# An Antibody Fv Against a Lipocalin Family Protein: Worked Problems

The target is a lipocalin family protein from Longimicrobium sp. Lipocalins are typically small β-barrel proteins that carry greasy ligands. The binder is an antibody Fv, with a heavy variable chain (VH) and a light variable chain (VL), each numbered sequentially as shown. All structures here are modelled, and every "favorable" or "unfavorable" is a computed prediction about the interface, not a measured affinity.

Target sequence: MLRGRFLIAMLIALAATLAGCGDPAGSDGITGEYTLRTVNGTAVPATLDPMTSIQAGSLELRRGGRFSFTIESSVPGSGPIPDRRVTTEEGTYTSSGSTISLFYEDVDANAVPVTGVVSGNTLTLAMPFGGAWVFVR

Starting Fv: VH: QVQLQQSGAELVKPGASVKISCKASGYTFTHHYINWVKQRPGKGLEWIGQISPESGSTNYNGKFKGKATLTADKSSSTAYMQFSSLTSEDSAVYFCARKASFFSLGLGYWGQGTTLTVSS VL: DIQMTQTTSSLSASLGDRVSISCRASQDISKFLNWYQQKPDGTVKLLIHYASKLHSGVPSRFSGSGFGTDYSLTITNLEQEDIATYFCQQESLFFLTFGAGTKLEIK

Co-folded model of the target and the binder:
């Protein structure tokens, strides 16, 4: 399964083509809070990597073209109860047809966006961590 | 541009304490973990741990639990690694490093390294 | 605890050669593996992430492959600037483990 920059590079080449004709970000048609349902086909809670289980997540697309992406993770703790981690990434997004592109803040100017597809109430991101993350609103 | 600037070389005696700094610039400091890596002379890289500057939450390599203490100062955008009760085994170059983003793979941004020498 | 083993500690090769550096994980790591280059001056750079993806700015003569527990970094058309130590590294979202490194020398 593809993870990391190769998947992003492939999707970015496609998304860059589509983004050249993109609509203004912040359209009411796609805004809202999307709840994470699956990671690479597995319903949450899902194992992401050898040490990490994704427990929950949300992606908020706001009017004005900003997003907030929050993930709840579980990792091994020192005792019998796993430790919890909450991580939030923010940035801007653009859309073109059914394609969206997320631009995380605080990265190099040449960093490539995370791309995805919106179909009805379903949003699918091609994540650097190996595959599709599917969200539903 | 993302930059991680580390404090200068340290020469200390066994039993002393030292605090190594990593000053971040070019990004919002609180949004990304700072990782620390040890390299003894002629040896490989060893991950020590990481800290979230936002929450102060840490994840340590079990080998370094109780040995190193990671902290961060939001107001100065600086992460710190402190050792106490130093021994010759602590002589090493120490790097701070950051991932490109939380969900990306690999440490894409590295500090220049800080040489610590523990000598009697 | 995941251990990363690079059994070859040093490797000699000639300019223009093709070399491969091996890395083995103690358990299946599902391609969550990165490769780093450390130049003689101590500078560390990310080369490959997710087993096979080139990091931005890395020459195409570098490539990575593998799955499960067995991974490799391949350098083709070896150049003088490729004198370095190469580290594999297992990554999870919150924890990292490096291999011991393989030093590449030009003979």
């Amino acid at each position: 399964m593809l993870r990391g920059r190769f998947l992003i590079a492939m999707l970015i080449a496609l998304a860059a083509t589509l983004a050249g004709c993109g609509d203004p970000a912040g359209s009411d048609g796609i805004t809202g809070e999307y709840t994470l349902r699956t990671v690479n086909g597995t319903a949450v809670p899902a194992t992401l990597d050898p040490m990490t289980s994704i427990q929950a997540g949300s992606l908020e697309l706001r009017r004005g073209g900003r997003f907030s992406f929050t993930i709840e993770s579980s990792v091994p703790g020192s005792g019998p109860i796993p430790d919890r981690r909450v991580t939030t990434e923010e940035g801007t997004y653009t859309s073109s047809g059914s394609t969206i592109s997320l631009f995380y803040e605080d990265v190099d100017a040449n960093a490539v966006p995370v791309t995805g597809v919106v179909s009805g109430n379903t949003l699918t991101l091609a994540m650097p961590f190996g595959g599709a993350w599917v969200f539903v609103r | 541009q993302v930059q991680l600037q580390q404090s200068g070389a340290e020469l200390v005696k066994p039993g002393a304490s030292v605090k190594i700094s990593c000053k971040a610039s070019g990004y919002t400091f609180t949004h990304h973990y700072i990782n620390w890596v040890k390299q003894r002379p002629g040896k490989g890289l060893e991950w020590i741990g990481q800290i979230s500057p936002e929450s102060g939450s840490t994840n340590y390599n079990g080998k370094f639990k109780g040995k190193a203490t990671l902290t961060a100062d939001k107001s100065s955008s600086t992460a710190y690694m402190q050792f106490s009760s130093l021994t010759s085994e602590d002589s090493a170059v120490y790097f701070c490093a950051r991932k490109a983003s939380f969900f990306s793979l690999g440490l894409g941004y590295w500090g220049q390294g800080t040489t610590l020498t523990v000598s009697s | 605890d995941i251990q990363m083993t690079q059994t070859t500690s040093s490797l000699s090769a000639s300019l223009g050669d093709r070399v491969s550096i091996s890395c083995r994980a103690s358990q299946d790591i599902s391609k969550f593996l990165n490769w780093y280059q450390q130049k003689p001056d101590g500078t560390v750079k990310l080369l490959i992430h997710y087993a096979s993806k080139l990091h931005s700015g890395v020459p195409s003569r570098f490539s990575g492959s593998g799955f499960g527990t067995d991974y490799s970094l391949t350098i083709t058309n070896l150049e003088q600037e490729d004198i370095a130590t190469y580290f594999c590294q297992q990554e999870s979202l919150f924890f990292l483990t490096f291999g011991a490194g393989t030093k590449l020398e030009i003979k």

The site combines strands and loops. Its strands offer nonpolar side chains such as target F69, I71, V75 and M127, with R85, T87 and E89 among them. One loop, around target E105, D106 and D108, is acidic; another, around target P50 and M51, is mostly nonpolar.

In the starting model, VH H31 and T28 hydrogen-bond to target D106, and VH F102 and F103 cover the strands. VL F32, L93, F94 and F95 rest on the region from target L48 to T52 and on neighboring strands.

Each problem applies mutations to the current lead, the best design so far.

## VH S57→Y + VL F32→Y

Problem: VH S57 is in CDR-H2 and VL F32 in CDR-L1. What happens when both become tyrosine?

Solution: The double mutant is computed to be unfavorable, so the starting design remains the current lead. There, S57 only grazes target R85, while F32 lies against target L48, D49 and F129. The mutant is not placed reliably, so its new contacts cannot be read. Possibly the added hydroxyl suits the nonpolar neighbors of F32 poorly, but the two mutations are not separated.

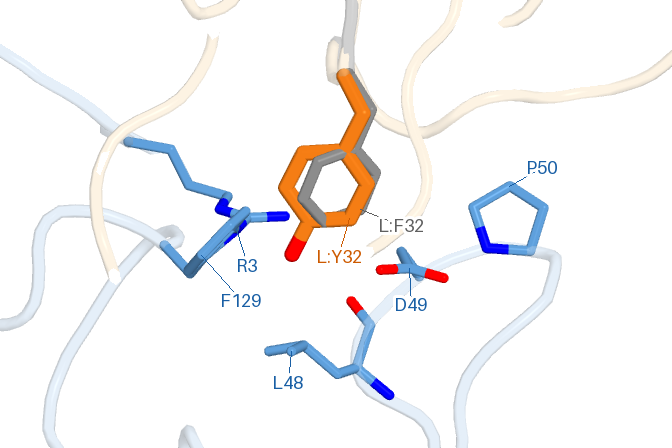
VL F32→Y laid onto the earlier design's pose, with the old side chain gray, the new one orange and target R3, L48, D49, P50 and F129 blue. Throughout, dashed lines are the polar contacts of just the one model drawn; only those that persist from model to model count as bonds in the text.

## VL L93→F + VL F95→V

Problem: Both positions are in CDR-L3. Can one side chain grow while its near neighbor shrinks?

Solution: This pair is computed to be strongly unfavorable, and the lead is unchanged. L93 had covered target L48 and T52 and hydrogen-bonded through its backbone to target D49; F95 had covered target M51 and V75. No dependable placement replaces these contacts. Valine is smaller than phenylalanine and may fill less of the space by M51 and V75, though L93→F could equally be at fault.

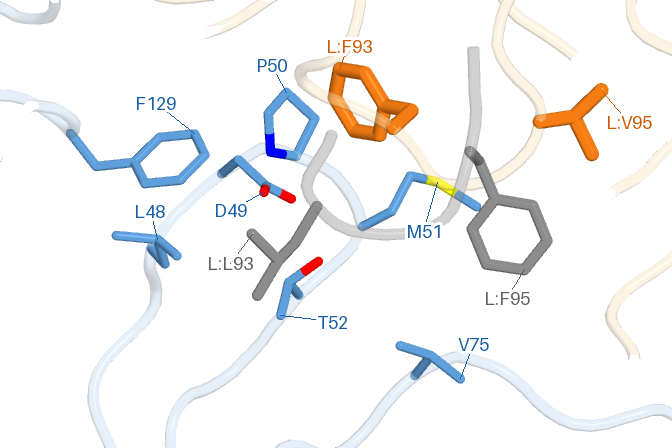
VL L93→F and F95→V laid onto the earlier design's pose, with target L48, D49, P50, M51, T52, V75 and F129.

## VH E54→K + VL F94→Y

Problem: In CDR-H2, an acidic side chain becomes basic; in CDR-L3, a phenylalanine gains a hydroxyl. Does the pair help?

Solution: Yes, it is computed to be favorable, and both mutations enter the current lead. VL Y94 keeps the packing of F94 on target T52, S73, V75 and R85, and adds a hydrogen bond to target T87. VH K54, where glutamate had no lasting contact, now lightly touches target E90. VH F102 loses its backbone hydrogen bond to target E89. A likely reason is that tyrosine keeps the ring while adding a polar group, but K54 may share the credit.

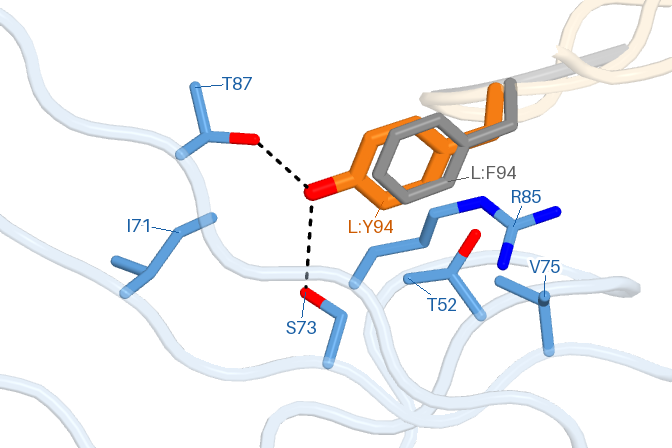
VL F94→Y, with target T52, I71, S73, V75, R85 and T87.

## VH F103→H + VL Y94→L

Problem: VH F103 is in CDR-H3, and VL Y94 has just joined the lead. Can histidine and leucine stand in for these two rings?

Solution: The mutant is computed to be strongly unfavorable; the current lead keeps F103 and Y94. F103 had been buried against target F69, I71, M127, F129 and W133, while Y94 held its packing and its bond to T87. Neither replacement has a trustworthy position. Histidine is more polar than phenylalanine, which probably suits such a greasy patch less well, but the loss of Y94 may also count.

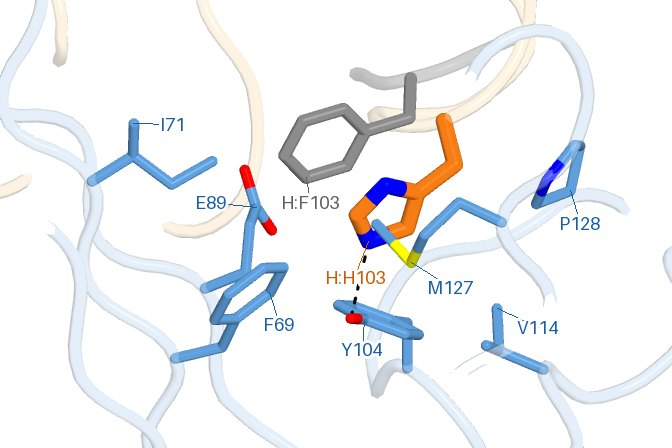
VH F103→H, with target F69, I71, E89, Y104, V114, M127 and P128.

## VH S104→R + VH G108→P

Problem: Both residues are in CDR-H3, and neither has a lasting target contact. Can changing them matter?

Solution: The pair is computed to be favorable, and both mutations are carried forward. R104 and P108 still show no lasting contact, so any effect is indirect. Elsewhere, VH H31 now hydrogen-bonds to the backbone of target E105 rather than to D106, and VH H32 settles on target D106 and V107. VH T28 loses its side-chain bond to D106. Proline restricts a backbone more than glycine does, which may steady the loop, but the mutations are not separated.

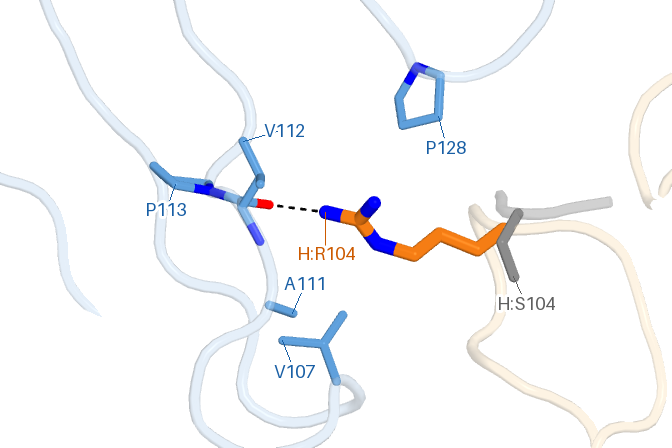
VH S104→R, with target V107, A111, V112, P113 and P128.

## VH H31→R + VH H32→S

Problem: These CDR-H1 neighbors face the acidic loop. Would a firmly charged residue beside a small one serve better?

Solution: The swap is computed to be unfavorable, and the lead keeps both histidines. R31 preserves H31's contacts: packing on target E105 and a hydrogen bond to its backbone. S32 keeps nothing of H32's packing on target D106 and V107 or its bond to the D106 backbone. The whole binder shifts, and VH R98 loses its salt bridge with target D108. Serine is probably too small to replace histidine here.

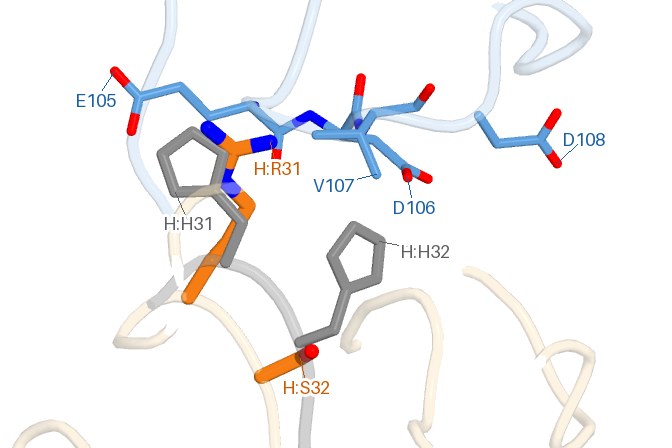
VH H31→R and H32→S, with target E105, D106, V107 and D108.

## VH Y33→N + VL S92→R

Problem: VH Y33 is in CDR-H1 and VL S92 in CDR-L3. What follows from removing a ring at one and adding a long, charged side chain at the other?

Solution: This mutant is computed to be strongly unfavorable, and the lead stands. Y33 only brushed target T87, whereas S92 sat against target D49 and M51. The model finds no dependable placement for either new residue. Arginine's bulk may crowd the spot that serine fills, even with acidic D49 nearby, but Y33→N is not ruled out as the cause.

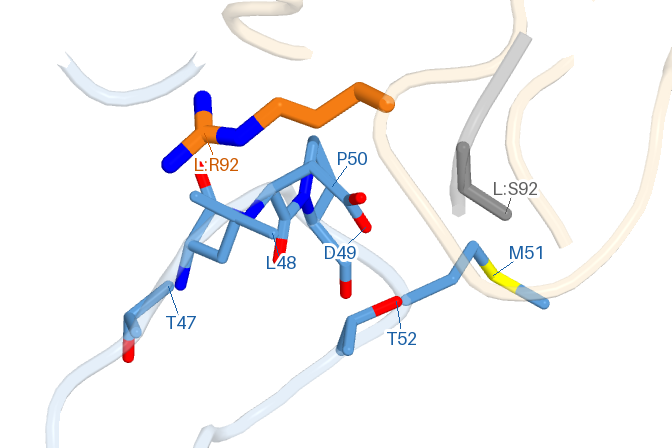
VL S92→R laid onto the earlier design's pose, with target T47, L48, D49, P50, M51 and T52.

## VH H31→R + VH S101→N

Problem: Arginine is placed at VH 31 again, now with a change in CDR-H3. Does this combination fare differently?

Solution: It is computed to be strongly unfavorable, leaving the lead as it was. R31 gains a salt bridge with target E105 but loses H31's bond to that residue's backbone. N101 leans on target Y104, where S101 had lightly touched D106 and V107. VH H32 loses its bond to the D106 backbone and its packing on V107. It seems that one new charge pair does not repay these losses.

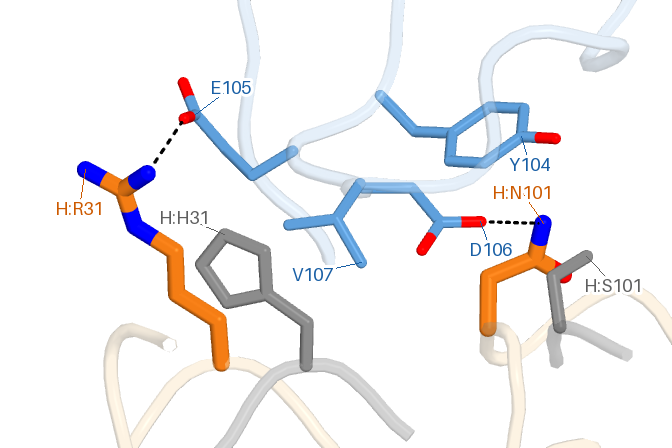
VH H31→R and S101→N, with target Y104, E105, D106 and V107.

## VH F102→Y + VL S92→N

Problem: One hydroxyl is added in CDR-H3, and a serine in CDR-L3 becomes asparagine. Are such modest changes tolerated?

Solution: The result is computed to be strongly unfavorable, and neither mutation is kept. F102 had packed on target I71, T87 and E89, with a backbone hydrogen bond to D106; S92 had touched D49 and M51. Neither new side chain is placed with any certainty. The hydroxyl may sit badly near nonpolar I71, though S92→N could also contribute.

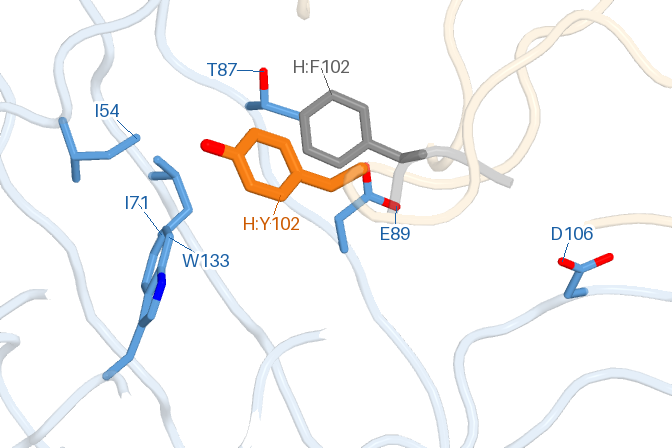
VH F102→Y, with target I54, I71, T87, E89, D106 and W133.

## VH T58→S + VL D28→T

Problem: VH T58 is in CDR-H2 and VL D28 in CDR-L1, both at the margin of the site. Is the margin forgiving?

Solution: The pair is computed to be strongly unfavorable, so the lead is retained. S58 gains a backbone hydrogen bond to target R85, and T28 grazes P50 just as D28 did. Farther away, VH H31 loses its bond to the E105 backbone, H32 its packing on V107, and R98 its salt bridge with D108. The local contacts do not explain so large a drop.

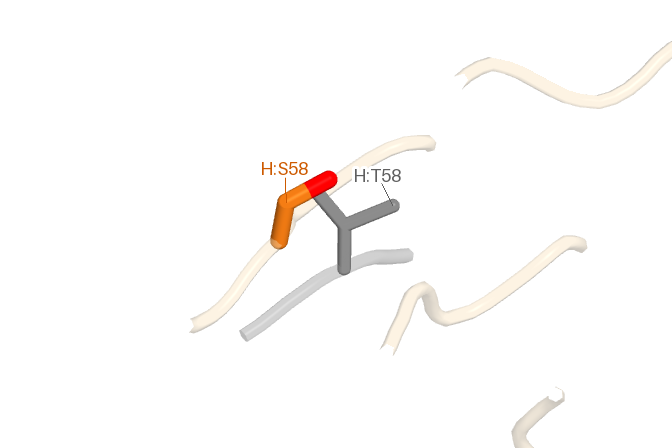
VH T58→S, with no target residue close enough to be drawn.

## VH F103→V + VH Y109→L

Problem: Two CDR-H3 rings become aliphatic side chains. Is being nonpolar enough?

Solution: The mutant is computed to be strongly unfavorable, and both rings stay in the lead. F103 had covered target F69, E89, Y104, M127 and F129; V103 reaches only P128. Y109's light touch on D108 vanishes with leucine. The binder shifts, and VH F102 moves onto F69 and M127 while leaving T87. Valine is probably too small to fill F103's place, though Y109→L is not excluded.

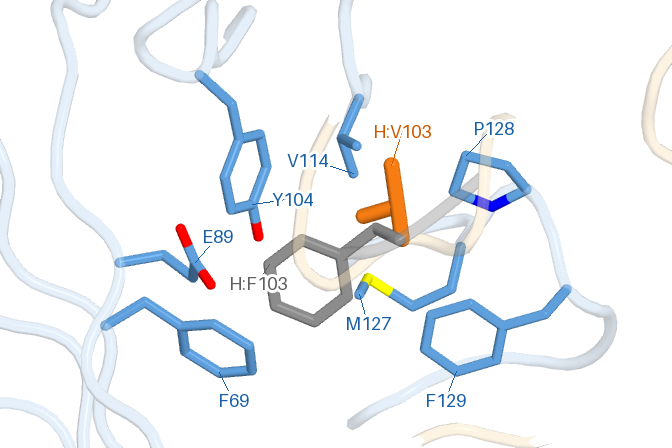
VH F103→V, with target F69, E89, Y104, V114, M127, P128 and F129.

## VH K99→R + VL E91→Q

Problem: VH K99 is in CDR-H3 and VL E91 in CDR-L3, and neither has a lasting target contact. Is there anything to gain?

Solution: The pair is computed to be favorable, and both mutations join the current lead. The new residues make no lasting contacts either. Around them, VH F103 reaches target I71, R104 packs on V107 and Y109 hydrogen-bonds to D108, while VH N59 loses its bond to R85. The contacts do not show how the mutations bring this about, or which one matters.

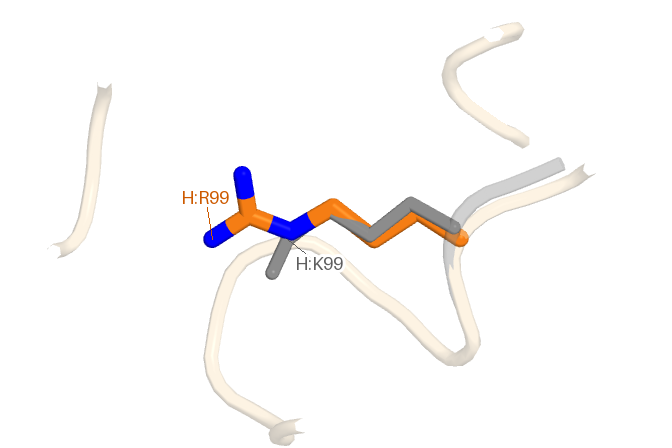
VH K99→R, with no target residue close enough to be drawn.

## VH S101→N + VL D28→E

Problem: Asparagine returns at VH 101, this time with a longer acid at VL 28. Does the new setting suit it?

Solution: The mutant is computed to be unfavorable, and the lead does not change. S101 had packed on target D106 and V107; N101 merely skims Y104 and V107. E28 grazes P50 as D28 did. VH H31 trades its bond to the E105 backbone for one to D106, H32 leaves V107, and K54 loses its salt bridge with E105. The bulkier asparagine may disturb this stretch, but D28→E remains a possible contributor.

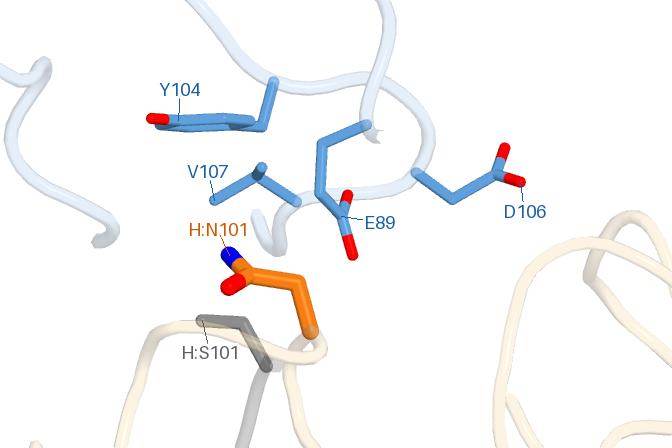
VH S101→N, with target E89, Y104, D106 and V107.

## VH H32→F + VL F32→P

Problem: The two chains each have a residue 32, both in a first CDR. Can VH take a phenylalanine while VL gives one up?

Solution: This exchange is computed to be unfavorable, and the lead keeps VH H32 and VL F32. VH F32 still packs on target D106 and V107 but loses the hydrogen bond to the D106 backbone. VL P32 holds only F129, losing D49 and P50. VH K54 also loses its salt bridges with E90 and E105. Phenylalanine's side chain cannot hydrogen-bond as histidine's does, which may be part of the cost.

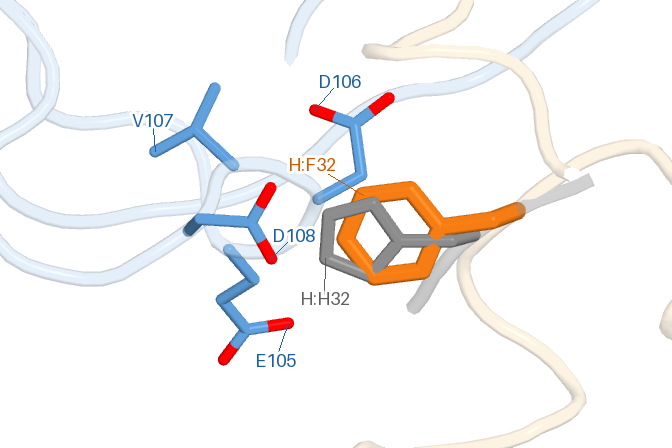
VH H32→F, with target E105, D106, V107 and D108.

## VH H31→Y + VH F102→R

Problem: A larger ring enters CDR-H1 and a positive charge enters CDR-H3, near several acids. Do the added contacts pay off?

Solution: The mutant is computed to be strongly unfavorable, and the current lead survives. Y31 spreads over target E105, D106, V107 and D108, and R102 forms salt bridges with E89 and D106. However, F102's packing on I71 and T87 is gone, and H32 loses its contacts with D106 and V107. A charged side chain is probably a poor substitute for phenylalanine beside I71, though H31→Y may contribute.

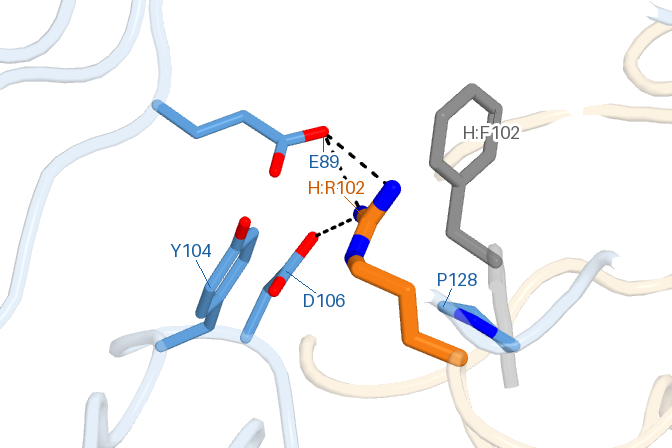
VH F102→R, the old binder laid onto the new pose, with target E89, Y104, D106 and P128.

## The Final Lead

The best design carries VH E54→K, K99→R, S104→R and G108→P with VL E91→Q and F94→Y. It is computed to be far more favorable than the start.

Final Fv: VH: QVQLQQSGAELVKPGASVKISCKASGYTFTHHYINWVKQRPGKGLEWIGQISPKSGSTNYNGKFKGKATLTADKSSSTAYMQFSSLTSEDSAVYFCARRASFFRLGLPYWGQGTTLTVSS VL: DIQMTQTTSSLSASLGDRVSISCRASQDISKFLNWYQQKPDGTVKLLIHYASKLHSGVPSRFSGSGFGTDYSLTITNLEQEDIATYFCQQQSLYFLTFGAGTKLEIK

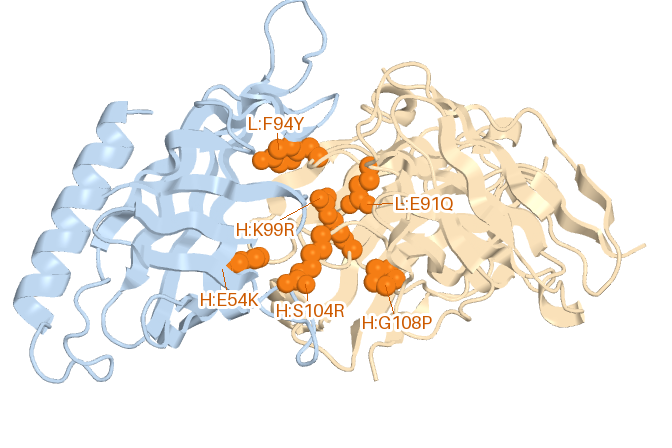
The whole final complex, target pale blue and binder pale orange, with side chains that differ from the start as orange spheres.

## What This Target Wants from a Binder

The predictions favor large aromatic side chains over the nonpolar strands. VH F102 and F103 are central: every substitution tried there came out strongly unfavorable, although always alongside another mutation. VL Y94 suits its place by pairing a ring with a hydroxyl that reaches target T87. VL F32, L93 and F95 cover the region around target L48 to T52, and changes there also fared badly.

The acidic loop favors hydrogen bonding and positive charge in the right places. VH H31 and H32 reach the backbones of target E105 and D106, K54 pairs with E90 and E105, and R98 pairs with D108. Charge alone is not enough, since arginine at VH 31 or 102 came with unfavorable results. Small VH S101 and VL S92 look best left alone, as the larger replacements tried were all unfavorable in combination.

Avoid shrinking or adding polarity to the rings on the strands, and avoid trading the VH histidines for a new charge. Residues without direct contact still deserve attention: the changes at VH 99, 104 and 108 and VL 91 came in favorable pairs, though their separate contributions remain unknown.